Target, a HEPN domain-containing protein: MIKEFQYYINNNLVRKGSPDKIEAEALIKKAEGRIKFSIKTREINENTAPYIFEDIYECLREASQSLMSLKGYKPYSHEVIISFFKKFCNFEEQDVDTFNRYRILRNKTIYRGERVSSEKCKEALNFLVIFLPKIKKEFILQI

Starting nanobody (VHH): EVQLVESGGGLVQAGGSLRLSCVASGITLEDRFMAWYRQPPGNERDWVATILDDLTGSADSVKGRFTVSRDNAKNTLYLQMNSLEPEDTATYYCWDFSNKIWGQGTLVTVSS

Folding the sequences together gives this model.
Amino acid sequence: MIKEFQYYINNNLVRKGSPDKIEAEALIKKAEGRIKFSIKTREINENTAPYIFEDIYECLREASQSLMSLKGYKPYSHEVIISFFKKFCNFEEQDVDTFNRYRILRNKTIYRGERVSSEKCKEALNFLVIFLPKIKKEFILQI
Amino acid sequence: EVQLVESGGGLVQAGGSLRLSCVASGITLEDRFMAWYRQPPGNERDWVATILDDLTGSADSVKGRFTVSRDNAKNTLYLQMNSLEPEDTATYYCWDFSNKIWGQGTLVTVSS
Repeated sequence: MIKEFQYYINNNLVRKGSPDKIEAEALIKKAEGRIKFSIKTREINENTAPYIFEDIYECLREASQSLMSLKGYKPYSHEVIISFFKKFCNFEEQDVDTFNRYRILRNKTIYRGERVSSEKCKEALNFLVIFLPKIKKEFILQI
Repeated sequence: EVQLVESGGGLVQAGGSLRLSCVASGITLEDRFMAWYRQPPGNERDWVATILDDLTGSADSVKGRFTVSRDNAKNTLYLQMNSLEPEDTATYYCWDFSNKIWGQGTLVTVSS
């Protein structure tokens, strides 16, 4: 399902431009803001889980896209991010596969009306706590 | 001014335990997204453990041995390190994701 990165370039699903540190930093700040103002501020239950899950996913997506912006890539599809990870990053395959499963789940909620249980949302939150630091390491935010 | 100051490092025998502290000033640590990182000699900083509110996660290399915790009354982040191995030798740093600041680090040396 996930193609090599060149496929997405050839099919205009990612655009290459100049590295954009300002955009990359803005995306990281937006991701962190979701934690501070949305994810941390709500209790996970059956009513809140779909919305908190979306914010968890978007937090990870924005942090991941910041890595792409540092290299000048602008994705037009979320699956490009998975291909970018495989080509340019040293993440464990398990983590990449888990993020891809959450991308697929998010798409199912949009196209098939699938609901996100509180248990699945809590699993996603656990993943955020583990994977976001690894993305931040790749971002090279160590001062 | 926001500062993070790590302490509690030292020389310890393999199999031993240490507790590291990270005292914050200029910010309140309550409910913050904080982490411990470590830098082995001659290497890059590696993630060790994260705390977000009361939820924690840790790197596979330290899972089950290291525990991150927070004492809000003392404005202090802790890293309890058990069953230490020589490979845990590193300078340990605390990190605040929101302010993007590091402490100065505390050295842990684990002898075999």

The site was mostly helical, with a hydrophobic patch (Ile35, Leu125, Val129, Ile130, Leu132, Pro133) set among charged residues, including Glu32 and lysines 36, 40, 134, 136 and 137. The starting binder covered this patch with Phe33 in CDR1, Thr50, Leu52 and Leu55 in CDR2, and framework Trp47. Its Asp46 formed a salt bridge with target Lys137, and its CDR3 reached target Glu32 and Lys136.

Residues are numbered sequentially along each chain, not by an antibody scheme. All structures and binding effects described here were computed rather than measured. Each trial modified the parent sequence, meaning the best design up to that point, and was compared with it.

## Trial 1: D54E

With D54E in CDR2, predicted affinity rose. Neither the aspartate nor the longer glutamate, which carries the same charge, made a persistent contact with the target, so the contacts did not explain the gain. The substitution was carried forward.

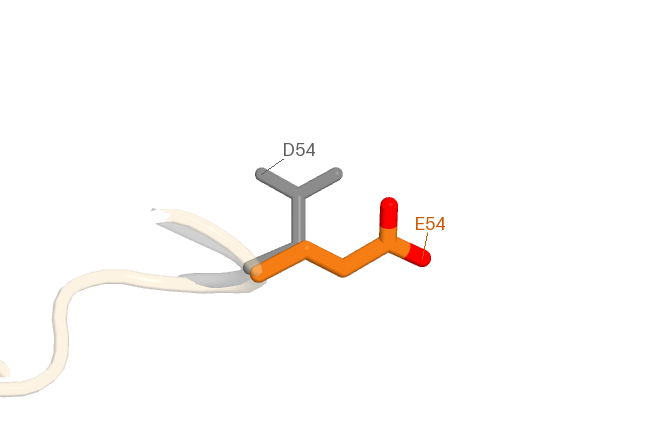
D54E, with no target residue near enough to draw; in the close-ups the old side chain is gray, the new one orange and target residues blue. Here and below, any dashes link polar atoms that lie close in one sampled model; the text follows the consensus of the predictions, so the two can differ.

## Trial 2: R32H

R32H in CDR1 had a positive predicted effect. The binder's Arg32 had sat near target Lys36, whereas the mostly neutral histidine made no lasting contact, so relief of charge repulsion was a plausible cause. Elsewhere, binder Leu52 and Phe97 gained contacts with target Leu125 and Leu132, respectively, while the backbone hydrogen bond between binder Asp31 and target Lys40 disappeared. His32 joined the parent sequence.

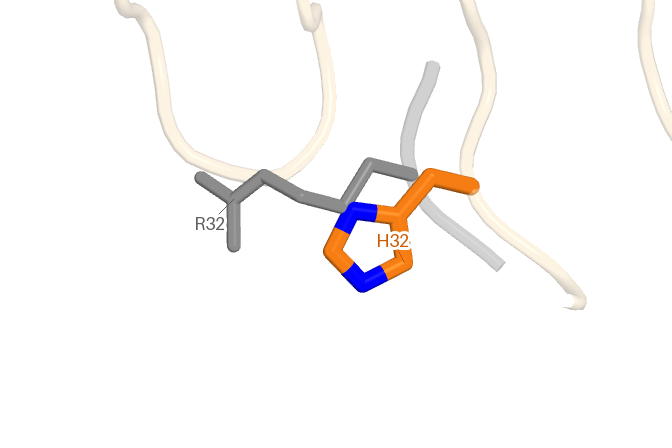
R32H, with no target residue within drawing range.

## Trial 3: S98K

Computed binding went down sharply with S98K in CDR3. The serine had only grazed target Lys36, and the variant could not be placed on the target with confidence. A long, positive side chain beside that lysine probably brought repulsion, crowding or both. Ser98 was retained.

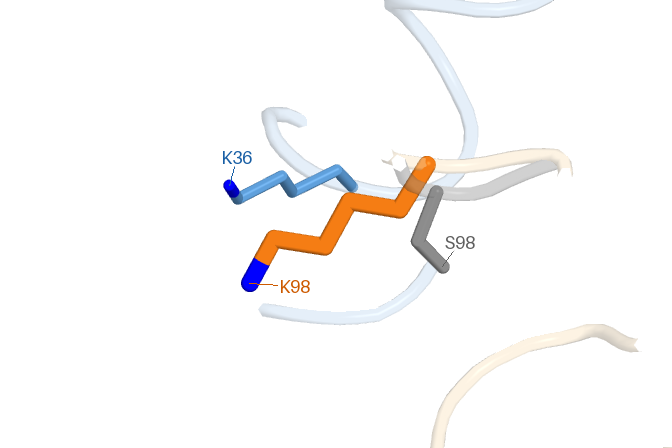
S98K overlaid on the parent's pose, with target Lys36.

## Trial 4: F97R

F97R, also in CDR3, lowered predicted affinity greatly. The phenylalanine had rested against target Glu32, Leu132, Pro133 and Lys136, and no reliable binding arrangement emerged with arginine. Although arginine could in principle pair with Glu32, it likely suited the nonpolar surface poorly and brought positive charge close to Lys136. It was discarded.

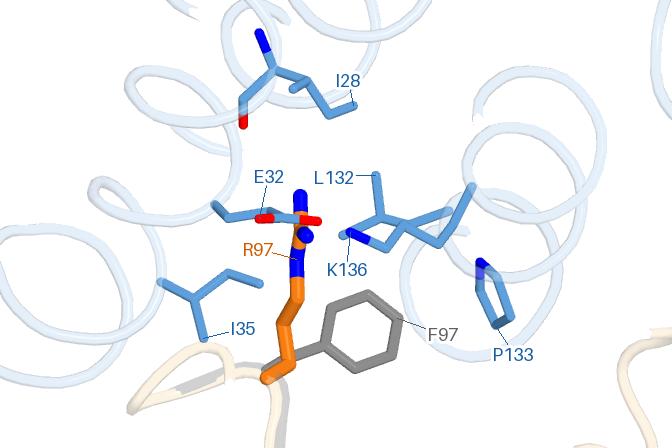
F97R superimposed on the parent's pose, with target Ile28, Glu32, Ile35, Leu132, Pro133 and Lys136.

## Trial 5: F33Q+L52Y

The predicted effect of F33Q+L52Y was strongly negative. In the parent sequence, Phe33 in CDR1 lay against target Ile35 and Val129, and Leu52 in CDR2 against Lys40, Leu125 and Val129. The variant's position on the target was uncertain. Glutamine may have been too polar for the patch, or tyrosine too bulky, but the two effects could not be separated. Neither was kept.

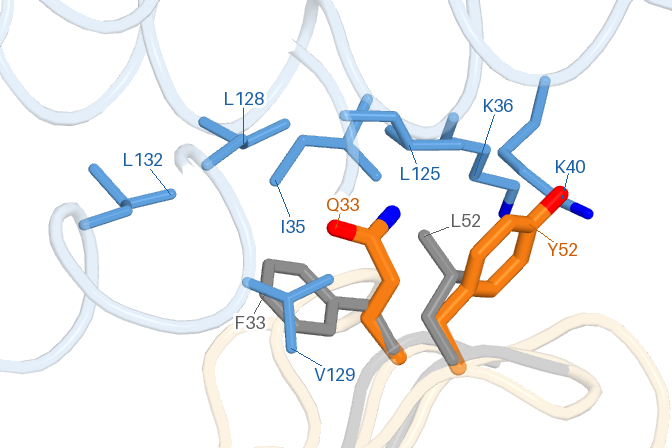
F33Q+L52Y overlaid on the parent's pose, with target Ile35, Lys36, Lys40, Leu125, Leu128, Val129 and Leu132.

## Trial 6: D31L

Predicted affinity was much lower with D31L in CDR1. Both the aspartate and the leucine merely brushed target Lys40, so direct contacts did not account for the drop. Losing a negative charge near a lysine-rich surface may have contributed. Asp31 stayed.

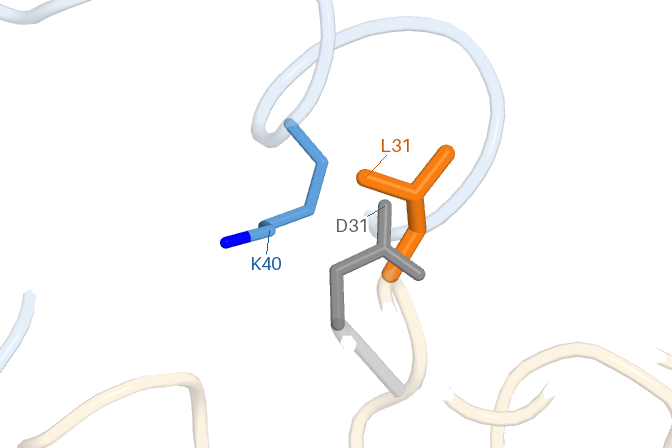
D31L beside target Lys40.

## Trial 7: L55D

L55D in CDR2 caused a large fall in predicted affinity. The leucine had nestled against target Leu125, Asn126 and Val129, and the aspartate variant gave no dependable model of the complex. Aspartate is short and costly to strip of water, which probably made it a poor partner for this largely nonpolar spot. The variant was dropped.

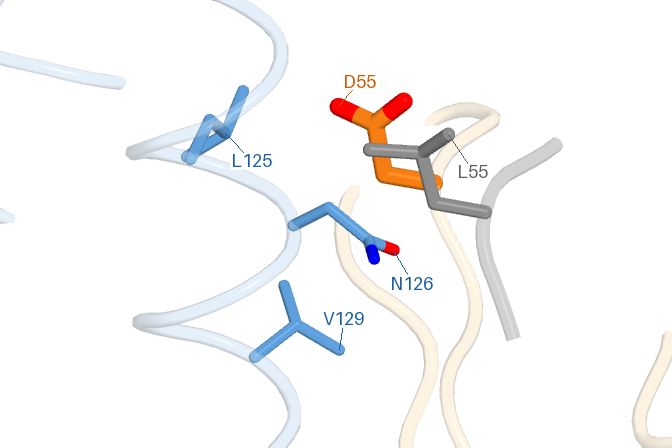
L55D with target Leu125, Asn126 and Val129.

## Trial 8: D31E

With D31E, computed binding went down. Where aspartate had made only a glancing contact with target Lys40, the glutamate variant formed a backbone hydrogen bond to it. Binder Lys100 also gained a salt bridge with target Glu32, but binder Leu52 lost contact with target Leu125. That loss may have outweighed the polar gains, although the contacts gave no clear explanation. The parent sequence was unchanged.

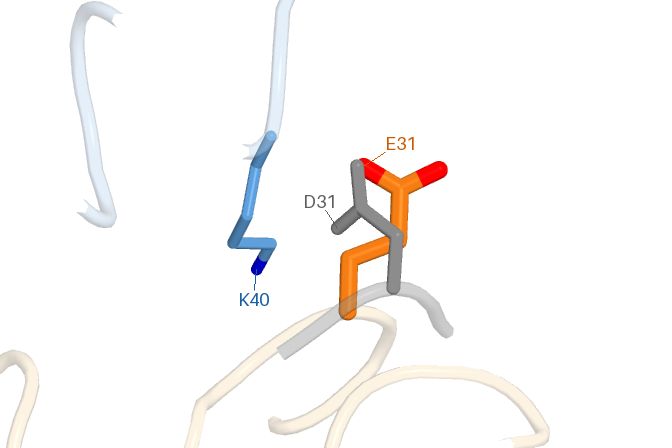
D31E next to target Lys40.

## Trial 9: L55P

L55P had a strongly negative predicted effect. Leucine's contacts with target Leu125, Asn126 and Val129 gave way to a complex that could not be modelled confidently. Proline is nonpolar, but it has less reach and constrains the backbone. Together with L55D, this suggested that the position needed a projecting hydrophobic side chain. Leu55 remained.

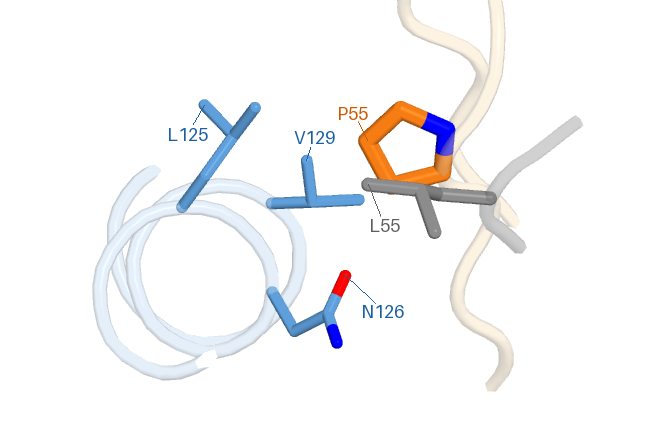
L55P alongside target Leu125, Asn126 and Val129.

## Trial 10: K100S

Predicted affinity rose substantially with K100S in CDR3. The lysine had leaned against target Glu32, and the serine formed a hydrogen bond with that residue. Binder Thr50 also exchanged its packing against target Val129 for a hydrogen bond to the Val129 backbone. Serine probably helped by engaging Glu32 without a positive charge, since Lys100 had been close to target Lys136 in the starting design. The variant became the parent sequence.

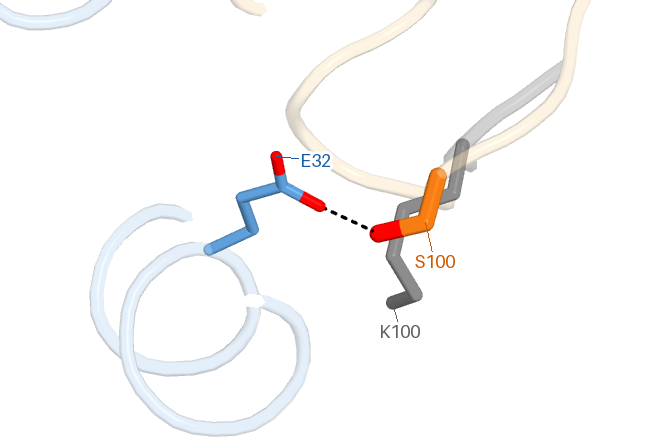
K100S with target Glu32.

## Trial 11: F33M+S58Y

Computed binding went up with F33M+S58Y. In CDR1, Phe33 had by now been touching target Ile35, Leu128, Val129 and Leu132; methionine gave up Leu128, kept the others and reached Pro133. In CDR2, neither serine nor tyrosine at position 58 engaged the target consistently. Binder Thr50 reverted from hydrogen bonding to packing against target Val129. The flexible, nonpolar methionine may have fitted the patch well, but neither substitution was tested alone, so the gain belonged to the pair. Both were carried forward.

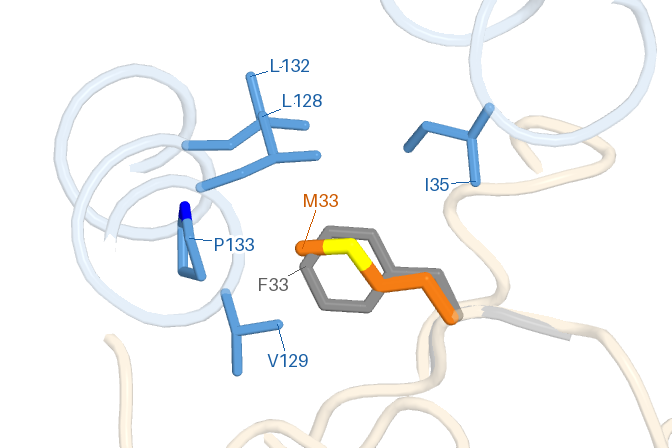
F33M with target Ile35, Leu128, Val129, Leu132 and Pro133.

## Trial 12: S98A

S98A left predicted affinity essentially unchanged. The serine had lightly touched target Ile35 and Lys36, and alanine settled against Lys36. Binder Leu52 gained contact with target Ile35, while binder Phe97 lost contact with target Lys136 and binder Asn99 lost its hydrogen bond to target Lys36. These changes may have cancelled out, and the serine hydroxyl appeared dispensable. Alanine was not adopted.

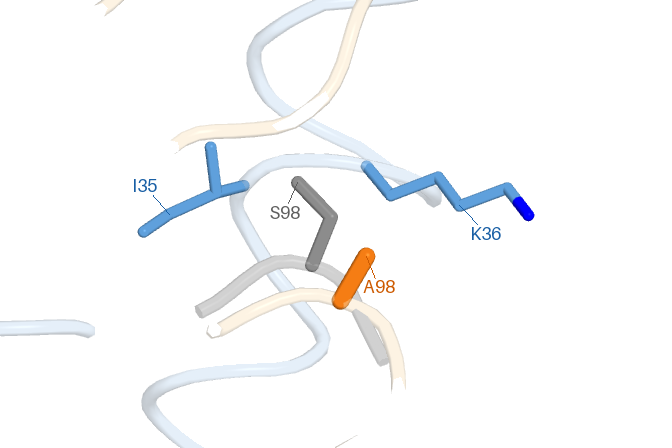
S98A near target Ile35 and Lys36.

## Trial 13: L55T+N99H

With L55T+N99H, predicted affinity fell steeply. The shorter threonine kept leucine's contacts with target Asn126 and Val129 but no longer reached Leu125. In CDR3, Asn99 had hydrogen bonded to target Lys36, whereas histidine found no stable partner.

Elsewhere, binder Leu52 traded target Leu125 for Ile35, binder Tyr37 lost contact with target Lys136, and binder Thr50 regained its hydrogen bond to the target's Val129 backbone. The result was consistent with the earlier losses at position 55, but either substitution could have been responsible. Both were rejected.

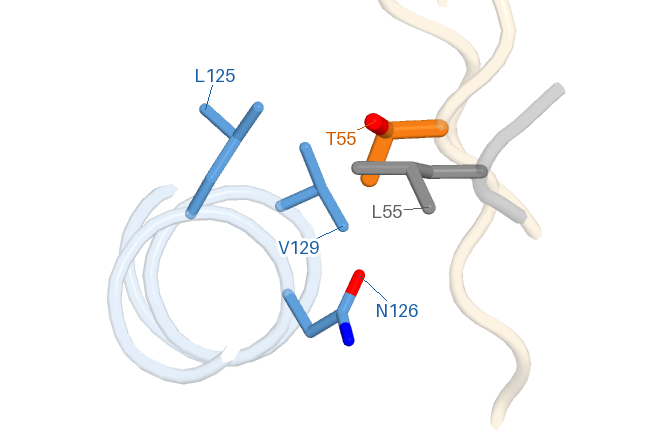
L55T with target Leu125, Asn126 and Val129.

## Trial 14: D31T+S98I

The predicted effect of D31T+S98I was negative. Asp31 had rested against target Lys40, but threonine made no sustained contact. Isoleucine pressed against target Lys36, which the serine had only skimmed along with Ile35. Binder Leu52, Leu55 and Phe97 lost contacts with target Leu125, Asn126 and Lys136, respectively. The missing charge at position 31 or the added bulk at 98 might have disturbed the fit, but the trial did not distinguish them. Neither substitution was retained.

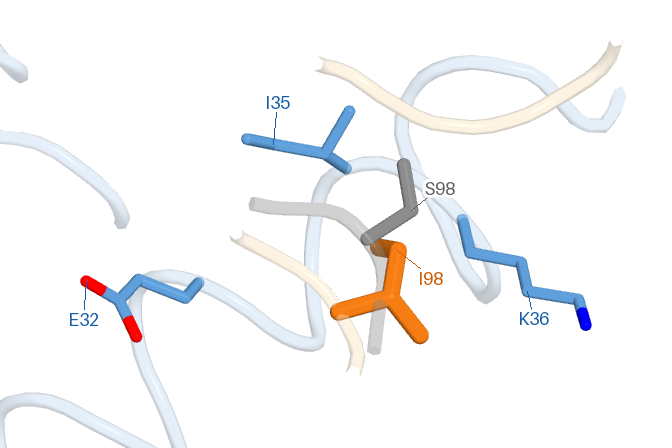
S98I with target Glu32, Ile35 and Lys36.

## Trial 15: D31E

D31E, tried again on the updated parent sequence, made no appreciable difference to computed binding. Aspartate had lain against target Lys40, and glutamate touched it only lightly. The contrast with trial 8 suggested that the cost of the longer side chain depended on the surrounding sequence. Asp31 was kept.

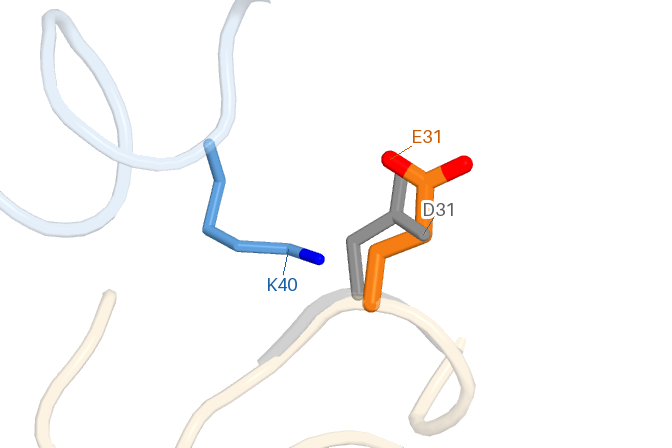
D31E in the updated parent sequence, with target Lys40.

## The final design

The best design came from trial 11 and carried R32H+F33M+D54E+S58Y+K100S. Its predicted affinity was far higher than that of the starting nanobody, and its interface was modelled with confidence.

Final sequence: EVQLVESGGGLVQAGGSLRLSCVASGITLEDHMMAWYRQPPGNERDWVATILDELTGYADSVKGRFTVSRDNAKNTLYLQMNSLEPEDTATYYCWDFSNSIWGQGTLVTVSS

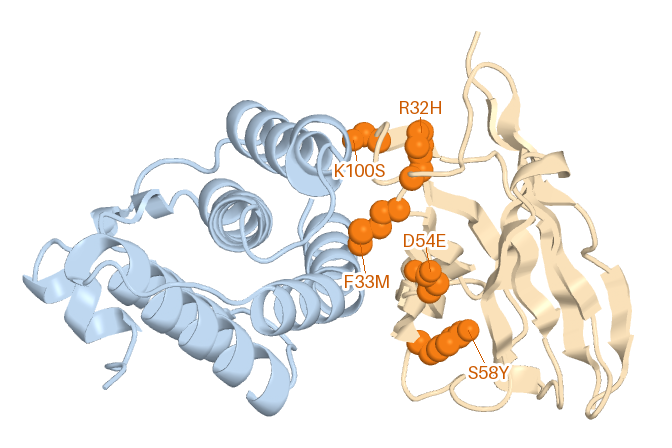
The final complex, with the target pale blue, the binder pale orange and the side chains that differ from the start as orange spheres.

## What the target wants from a binder

The predictions favored nonpolar coverage of the target's hydrophobic patch: an aromatic Phe97 over Leu132 and Pro133, a full-length Leu55 against Leu125 and Val129, and Leu52 with methionine or phenylalanine at position 33 alongside. Binder Tyr37, Trp47, Thr50, Trp95 and Trp102 extended the interface from target Val129 to Ile140, although none was varied.

Around the patch, the modelled interface used acidic or neutral polar side chains. Binder Asp46 and Asp53 formed salt bridges with target Lys137 and Lys40, while binder Asn99 and Ser100 hydrogen bonded to target Lys36 and Glu32. The predictions also favored aspartate at binder position 31, with glutamate at best equal, and a small residue such as serine or alanine at 98.

They disfavored positive charge at binder positions 32, 97, 98 and 100, all near target lysines, as well as shorter or polar replacements for Leu55 and loss of the acid at position 31.